# Tuning a minibinder against a putative head-tail connector protein

The target is a putative head-tail connector protein, or possibly one domain of it. Its binding site is mostly helical, with exposed hydrophobic side chains among several arginines. Every structure and binding outcome here comes from a prediction model, not an experiment.

Target sequence: MTSEQKKALLVTVKNHLRVTWDEEDEDLISMIDRAIAYFKSVTGADLDFTVEGQARQLLLERCRYVYNRSTEEFENNFRHEIINLQFRVAIDERRERLGKT

Starting binder, 92 residues: DLFEEFVDLLHRLVSKIAPVSKEVIAQAAKNFLKGKDPFDGIDGDDAKKIKSAFKKFDEDDLNELRSFFKKQMSDEDADDAVEALKDKFEPN

In silico complex, binder last:
């Protein structure tokens, strides 16, 4: 993810959290980086969070739960959606391997 | 819940061909969902049984897998999900 893409994602995350101040920006970037790493860990893939879709929405909700000190509840509340993302990743990796889109 | 449905289905289909514990199936399913080798950390005899069962699935078995995935996704995606599962569980 480029620096400009990360900066745009920060704006999106701040809007989702209703954070209008800039003083937390460095901490929020660090939180976003950890959330991206979390989804790499649970799917085994580098996901594209710059496009509208399931991965982007789950990233925003992950950030909201982490920001509100509810990290442990994220997996419980989004278990179904995480598993569906995991299935999607498996399909997409096969399609990429075979040259499908 | 969805994970348990997936594990229960796999366990039933595999064990009617080659008995394997539900705990081993759950670990293989977890590995698969994380993008790992399904057999990572699984005993070689259990891995052989699971691979053998996947090779012996008939059309009814494959249709049960498709039916599971069709509840979560489109028909085309469901077909590809079954193929992705087979690719990982019966590699050549």
């Amino acid at each position: 993810m480029t620096s400009e893409q990360k900066k745009a994602l920060l704006v999106t995350v701040k809007n989702h959290l209703r954070v209008t101040w800039d003083e937390e920006d460095e901490d929020l970037i660090s939180m976003i980086d950890r959330a991206i790493a979390y989804f790499k860990s649970v799917t085994g893939a580098d996901l594209d969070f710059t496009v509208e879709g399931q991965a982007r929405q789950l990233l925003l909700e992950r950030c909201r739960y982490v920001y509100n000190r509810s990290t442990e509840e994220f997996e419980n509340n989004f278990r179904h959606e995480i598993i569906n993302l995991q299935f999607r990743v498996a399909i997409d990796e096969r399609r990429e391997r075979l040259g499908k889109t | 819940d969805l994970f348990e449905e997936f594990v229960d289905l796999l366990h039933r289909l595999v064990s009617k061909i080659a008995p394997v514990s539900k705990e081993v199936i759950a670990q293989a399913a977890k590995n698969f969902l994380k993008g790992k080798d399904p057999f990572d950390g699984i005993d070689g005899d259990d891995a052989k049984k699971i691979k053998s069962a996947f090779k012996k699935f008939d059309e009814d078995d494959l249709n049960e897998l498709r039916s599971f995935f069709k509840k979560q996704m489109s028909d085309e995606d469901a077909d590809d999900a079954v193929e992705a599962l087979k690719d990982k569980f019966e590699p050549n």

Each step mutates the template, the best binder so far. Mutations always belong to the binder, and target residues are labelled as such.

## Step 1: F69Y and A84K

Q: F69 rests against target F87, and A84 against target R94. Is the F69Y/A84K variant predicted to bind better, worse or the same?

A: Far worse. Y69 keeps its contact. K84 forms a salt bridge with target E93 but sits near positively charged target R97, while F32 loses its hold on target F87 and A90. A long, positive side chain may suit this arginine-rich patch poorly.

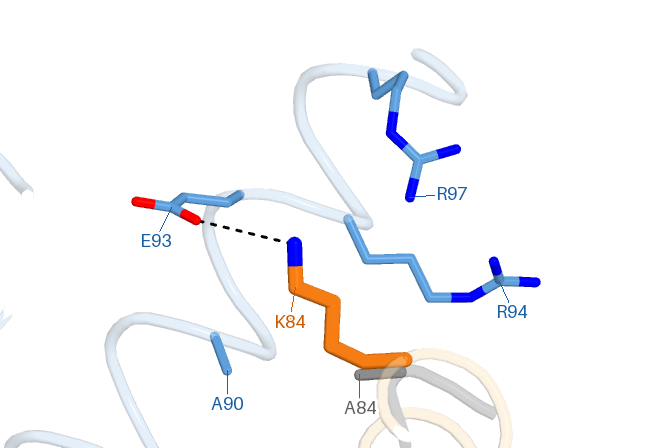
A84K beside target A90, E93, R94 and R97, with the old side chain gray, the new one orange and the target's residues blue. Each close-up shows one of several predicted models, with close polar atoms joined by dashes; the discussion ignores those that don't recur across predictions.

## Step 2: D1Q and M73D

Q: D1 grazes target R79, and M73 packs against target I91. Is D1Q/M73D predicted to be the better binder?

A: No, far worse. Q1 finds no lasting partner, and D73 swaps the hydrophobic contact for a salt bridge with target R88, possibly a poor trade.

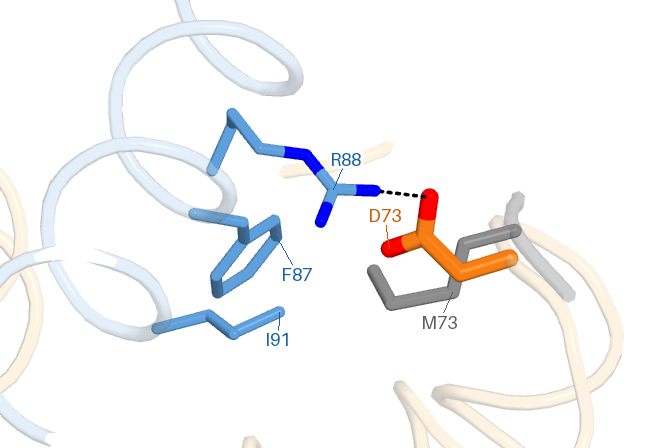
M73D with target F87, R88 and I91.

## Step 3: D1Y and K34L

Q: D1 is just within reach of target R79. K34 leans on target V42 and makes a backbone hydrogen bond with target G44. How does D1Y/K34L compare with the template in predicted affinity?

A: It falls far short. Y1 packs against target R79 and hydrogen-bonds to it, and L34 keeps the lysine's contacts, so the contacts leave this loss unexplained.

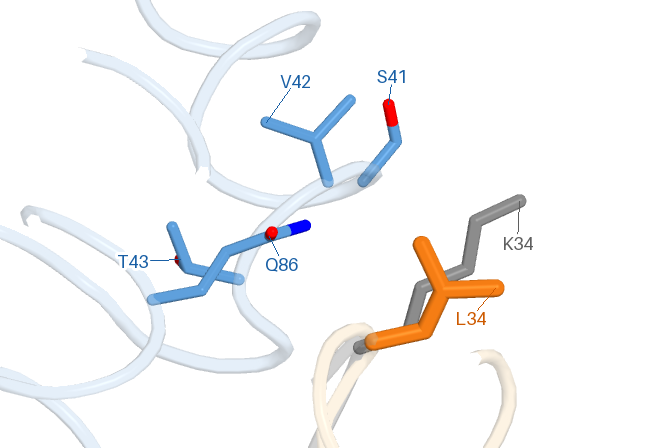
K34L with target S41, V42, T43 and Q86.

## Step 4: D1S and D87P

Q: D1 brushes target R79, while D87, in helix 5, forms salt bridges with target R94 and R97. Is D1S/D87P deleterious to predicted binding?

A: Yes, severely. Neither new residue holds on to the target. Proline removes the charge pairing and may also distort the helix.

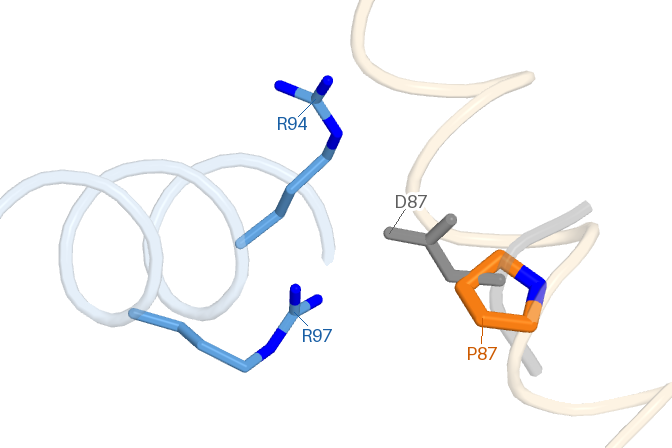
D87P with target R94 and R97.

## Step 5: K34H and A81G

Q: K34 contacts target V42 and G44, and A81 sits against target I91. Would the model expect better or worse binding after K34H/A81G?

A: Better, and this becomes the template. H34 keeps the same contacts, while G81 only skims target I91. Nothing there explains the gain, and neither mutation can take sole credit.

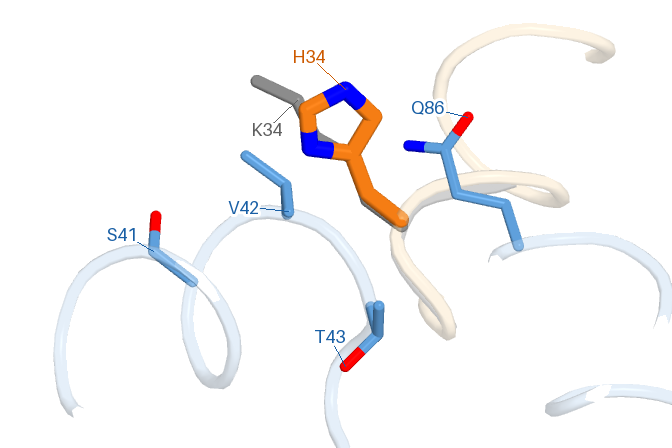
K34H with target S41, V42, T43 and Q86.

## Step 6: D1P and F3L

Q: In this template, D1 forms a salt bridge with target R79, and F3 grazes target R79 and I83. Does D1P/F3L come out better, worse or the same in predicted binding?

A: Worse. P1 gives up the salt bridge, a plausible cost, and L3 only brushes target I83.

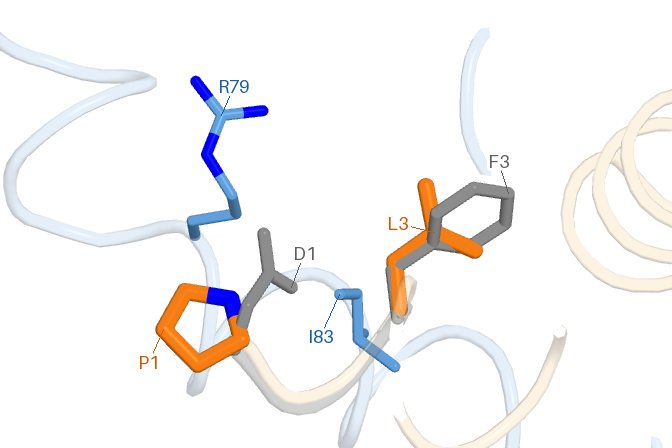
F3L and D1P with target R79 and I83.

## Step 7: F69Y and Q72E

Q: In helix 4, F69 packs against target F87 and Q72 against target N84. Is F69Y/Q72E predicted to be the better binder?

A: Yes, and both mutations join the template. Y69 stays on target F87, while E72 hydrogen-bonds to target H80 and N84, a likely source of the gain. F69Y is evidently tolerated here, which casts suspicion on A84K in step 1, although the template has changed since.

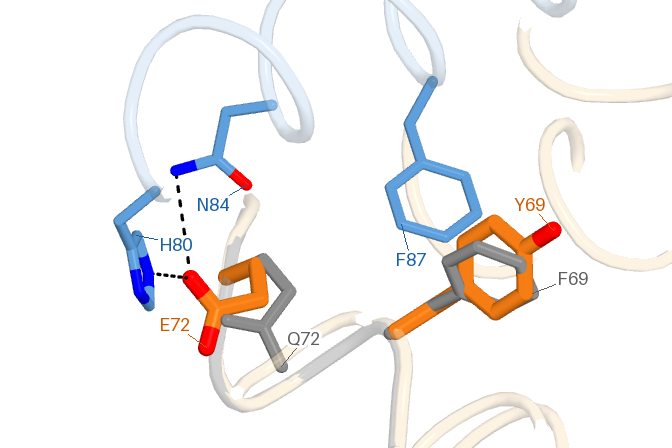
Q72E and F69Y with target H80, N84 and F87.

## Step 8: F6Y and F32L

Q: F6 and F32 both press on target F87, and F32 also meets target A90. How does the predicted affinity of F6Y/F32L compare with the template's?

A: It falls well below. Y6 keeps its contact, but L32 loses touch with the target. Leucine may be too short here, and the tyrosine hydroxyl may be unwelcome in a hydrophobic cluster.

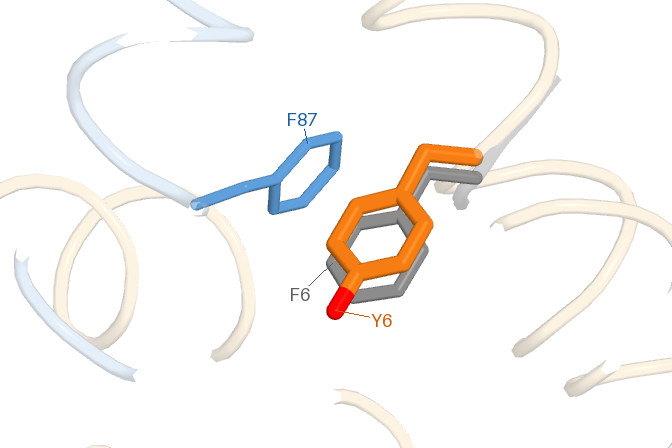
F6Y with target F87.

## Step 9: L33V and F68M

Q: L33 lies against target Q86 and F87, and F68 against target F87. Is L33V/F68M expected to harm binding?

A: Yes. Both replacements keep their partners, though A84 slips off target A90. A smaller valine and a flexible methionine may fit less snugly.

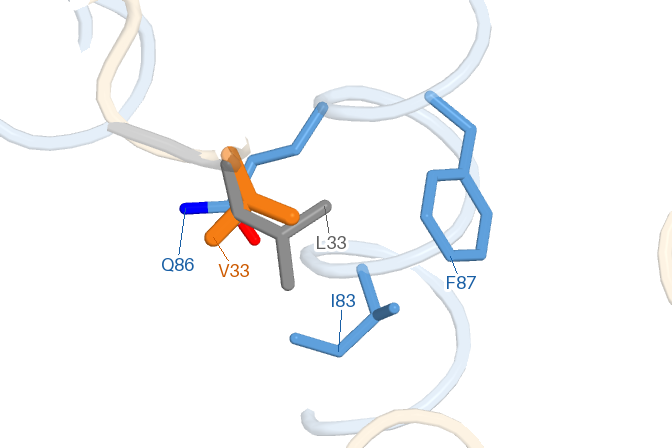
L33V with target I83, Q86 and F87.

## Step 10: L33F and E72H

Q: L33 touches target Q86 and F87, and E72 hydrogen-bonds to target H80 and N84. Would predicted binding rise or fall after L33F/E72H?

A: It falls sharply. H72 loses the hydrogen bonds. F33 keeps the leucine's contacts, but its neighbor F32 comes off target F87, suggesting crowding.

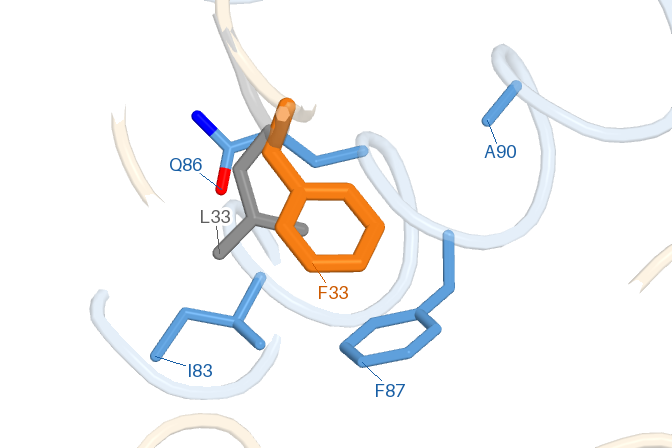
L33F with target I83, Q86, F87 and A90.

## Step 11: L2Q and F68L

Q: L2 nestles against target H80 and I83, and F68 against target F87. Is L2Q/F68L predicted to be better, worse or the same?

A: Worse. Q2 hydrogen-bonds to target H80 and N84, but E72 loses its own bond to that asparagine, and L68 no longer reaches the target. The new polar contacts apparently cannot offset these losses.

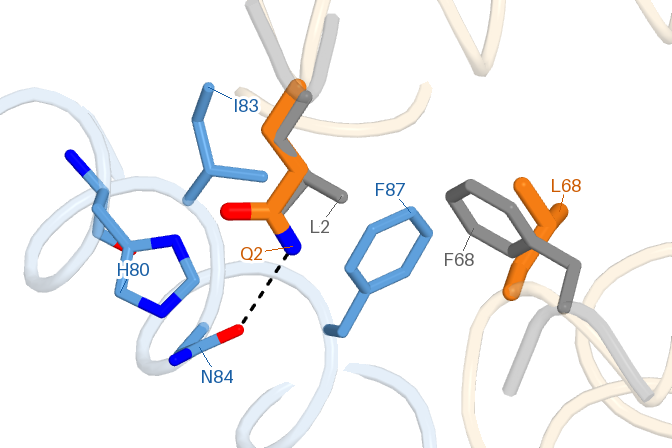
L2Q and F68L with target H80, I83, N84 and F87.

## Step 12: G35T and D80Y

Q: G35, in a loop, skims target T43 and G44. D80 forms salt bridges with target R94, R95 and K100. Is G35T/D80Y the better binder in the model?

A: No, it is worse. T35 hydrogen-bonds to the backbone of target T43, but H34 loses its backbone bond to target G44. Y80 packs against target I91 at the expense of the salt bridges, which probably matter more.

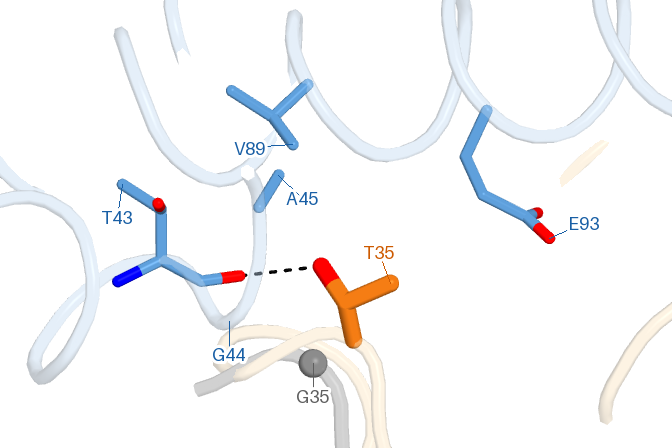
G35T with target T43, G44, A45, V89 and E93.

## Step 13: L33F and Y69K

Q: L33 and Y69 both contact target F87, and L33 also touches target Q86. How does L33F/Y69K compare in computed affinity?

A: It trails the template badly. F33 extends to target I83, and K69 hydrogen-bonds to target N84 while still touching target F87. As in step 10, F32 loses that ring, strengthening the suspicion that phenylalanine is too bulky at binder position 33.

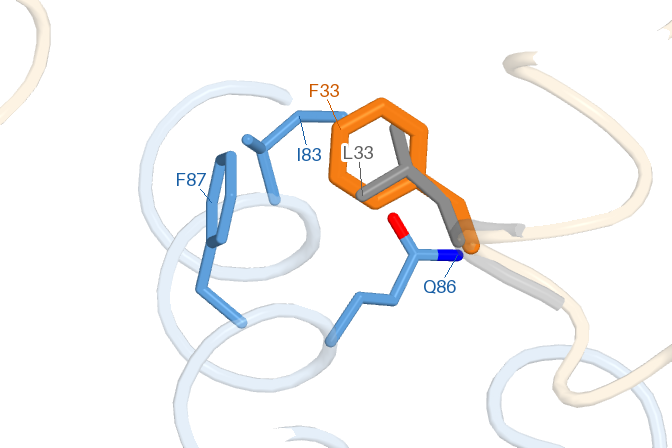
L33F with target I83, Q86 and F87.

## Step 14: F6Y and F68T

Q: F6 and F68 both pack against target F87. Is F6Y/F68T predicted to be deleterious?

A: Yes, strongly. Y6 stays in contact, but T68 does not, and F32 also lets go of target F87. Threonine is probably too small, although F6Y has now appeared in two large losses and may share the blame.

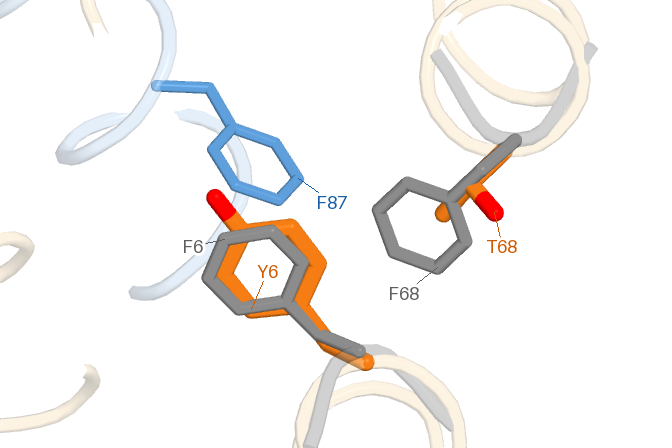
F6Y and F68T with target F87.

## Step 15: F32L and H34K

Q: F32 covers target F87 and A90, while H34 contacts target V42 and G44. Should we expect better or worse binding after F32L/H34K?

A: Much worse, by the prediction. K34, the original residue, keeps the backbone bond but loses target V42. L32 again makes no lasting contact, which suggests that this position needs the ring's reach.

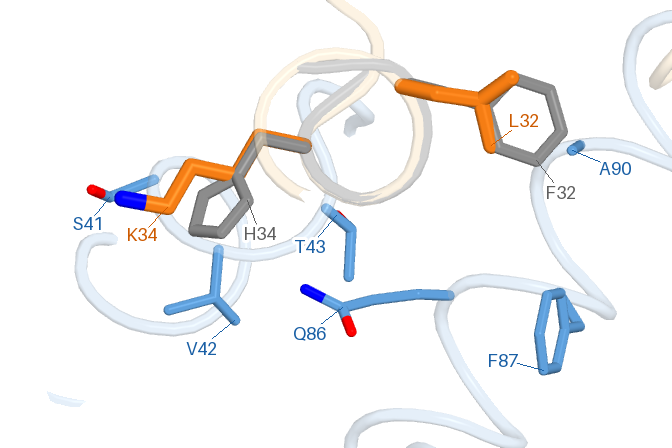
H34K and F32L with target S41, V42, T43, Q86, F87 and A90.

## Step 16: F6I and D80L

Q: F6 packs against target F87, and D80 pairs with target R94, R95 and K100. Is F6I/D80L better, worse or the same in modelled binding?

A: Worse. I6 still touches target F87. L80, like the earlier tyrosine, trades salt bridges for packing on target I91, again hinting that the negative charge is valuable.

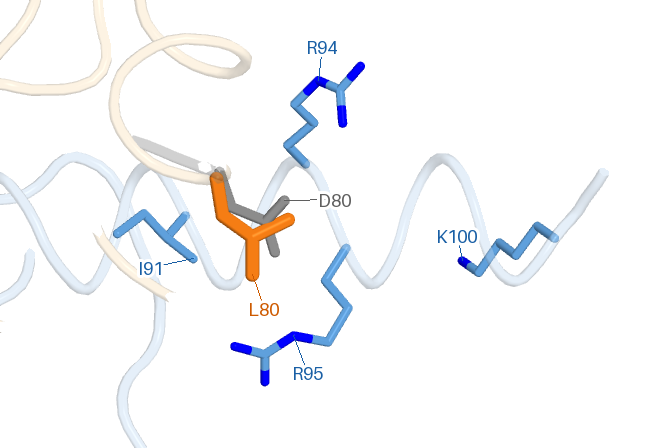
D80L with target I91, R94, R95 and K100.

## The best design

The template from step 7 finishes on top, carrying K34H, F69Y, Q72E and A81G. It is predicted to bind far better than the starting design, with a confidently modelled interface.

Final binder: DLFEEFVDLLHRLVSKIAPVSKEVIAQAAKNFLHGKDPFDGIDGDDAKKIKSAFKKFDEDDLNELRSFYKKEMSDEDADDGVEALKDKFEPN

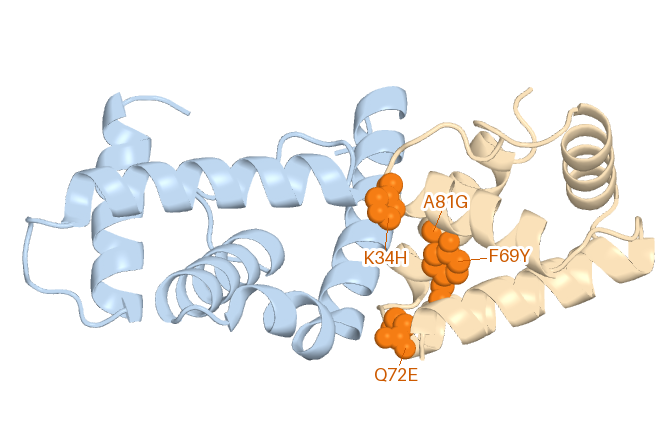
The final complex, with the target pale blue, the binder pale orange and side chains that differ from the start as orange spheres.

## What this target wants

The predictions favor a close-fitting hydrophobic cluster around target F87: phenylalanine at binder positions 6, 32 and 68, leucine at 33 and tyrosine at 69. Beside it, binder L2 covers target H80 and I83, and binder M73 covers target I91.

Around that core, they favor acids. Binder D77, D80 and D87 pair with the positive patch of target R88, R94, R95, R97 and K100. Binder D1 meets target R79, and binder E72 hydrogen-bonds to target H80 and N84. The favored design also has histidine at binder position 34, against target V42 and G44, and small residues at 81 and 84.

The predictions argue against shrinking the core aromatics, resizing binder L33, replacing the interface acids, or putting lysine at binder position 84, near the target's arginines. Because the mutations come in pairs, each of these preferences is an inference, and new contacts alone are no guarantee of better predicted binding.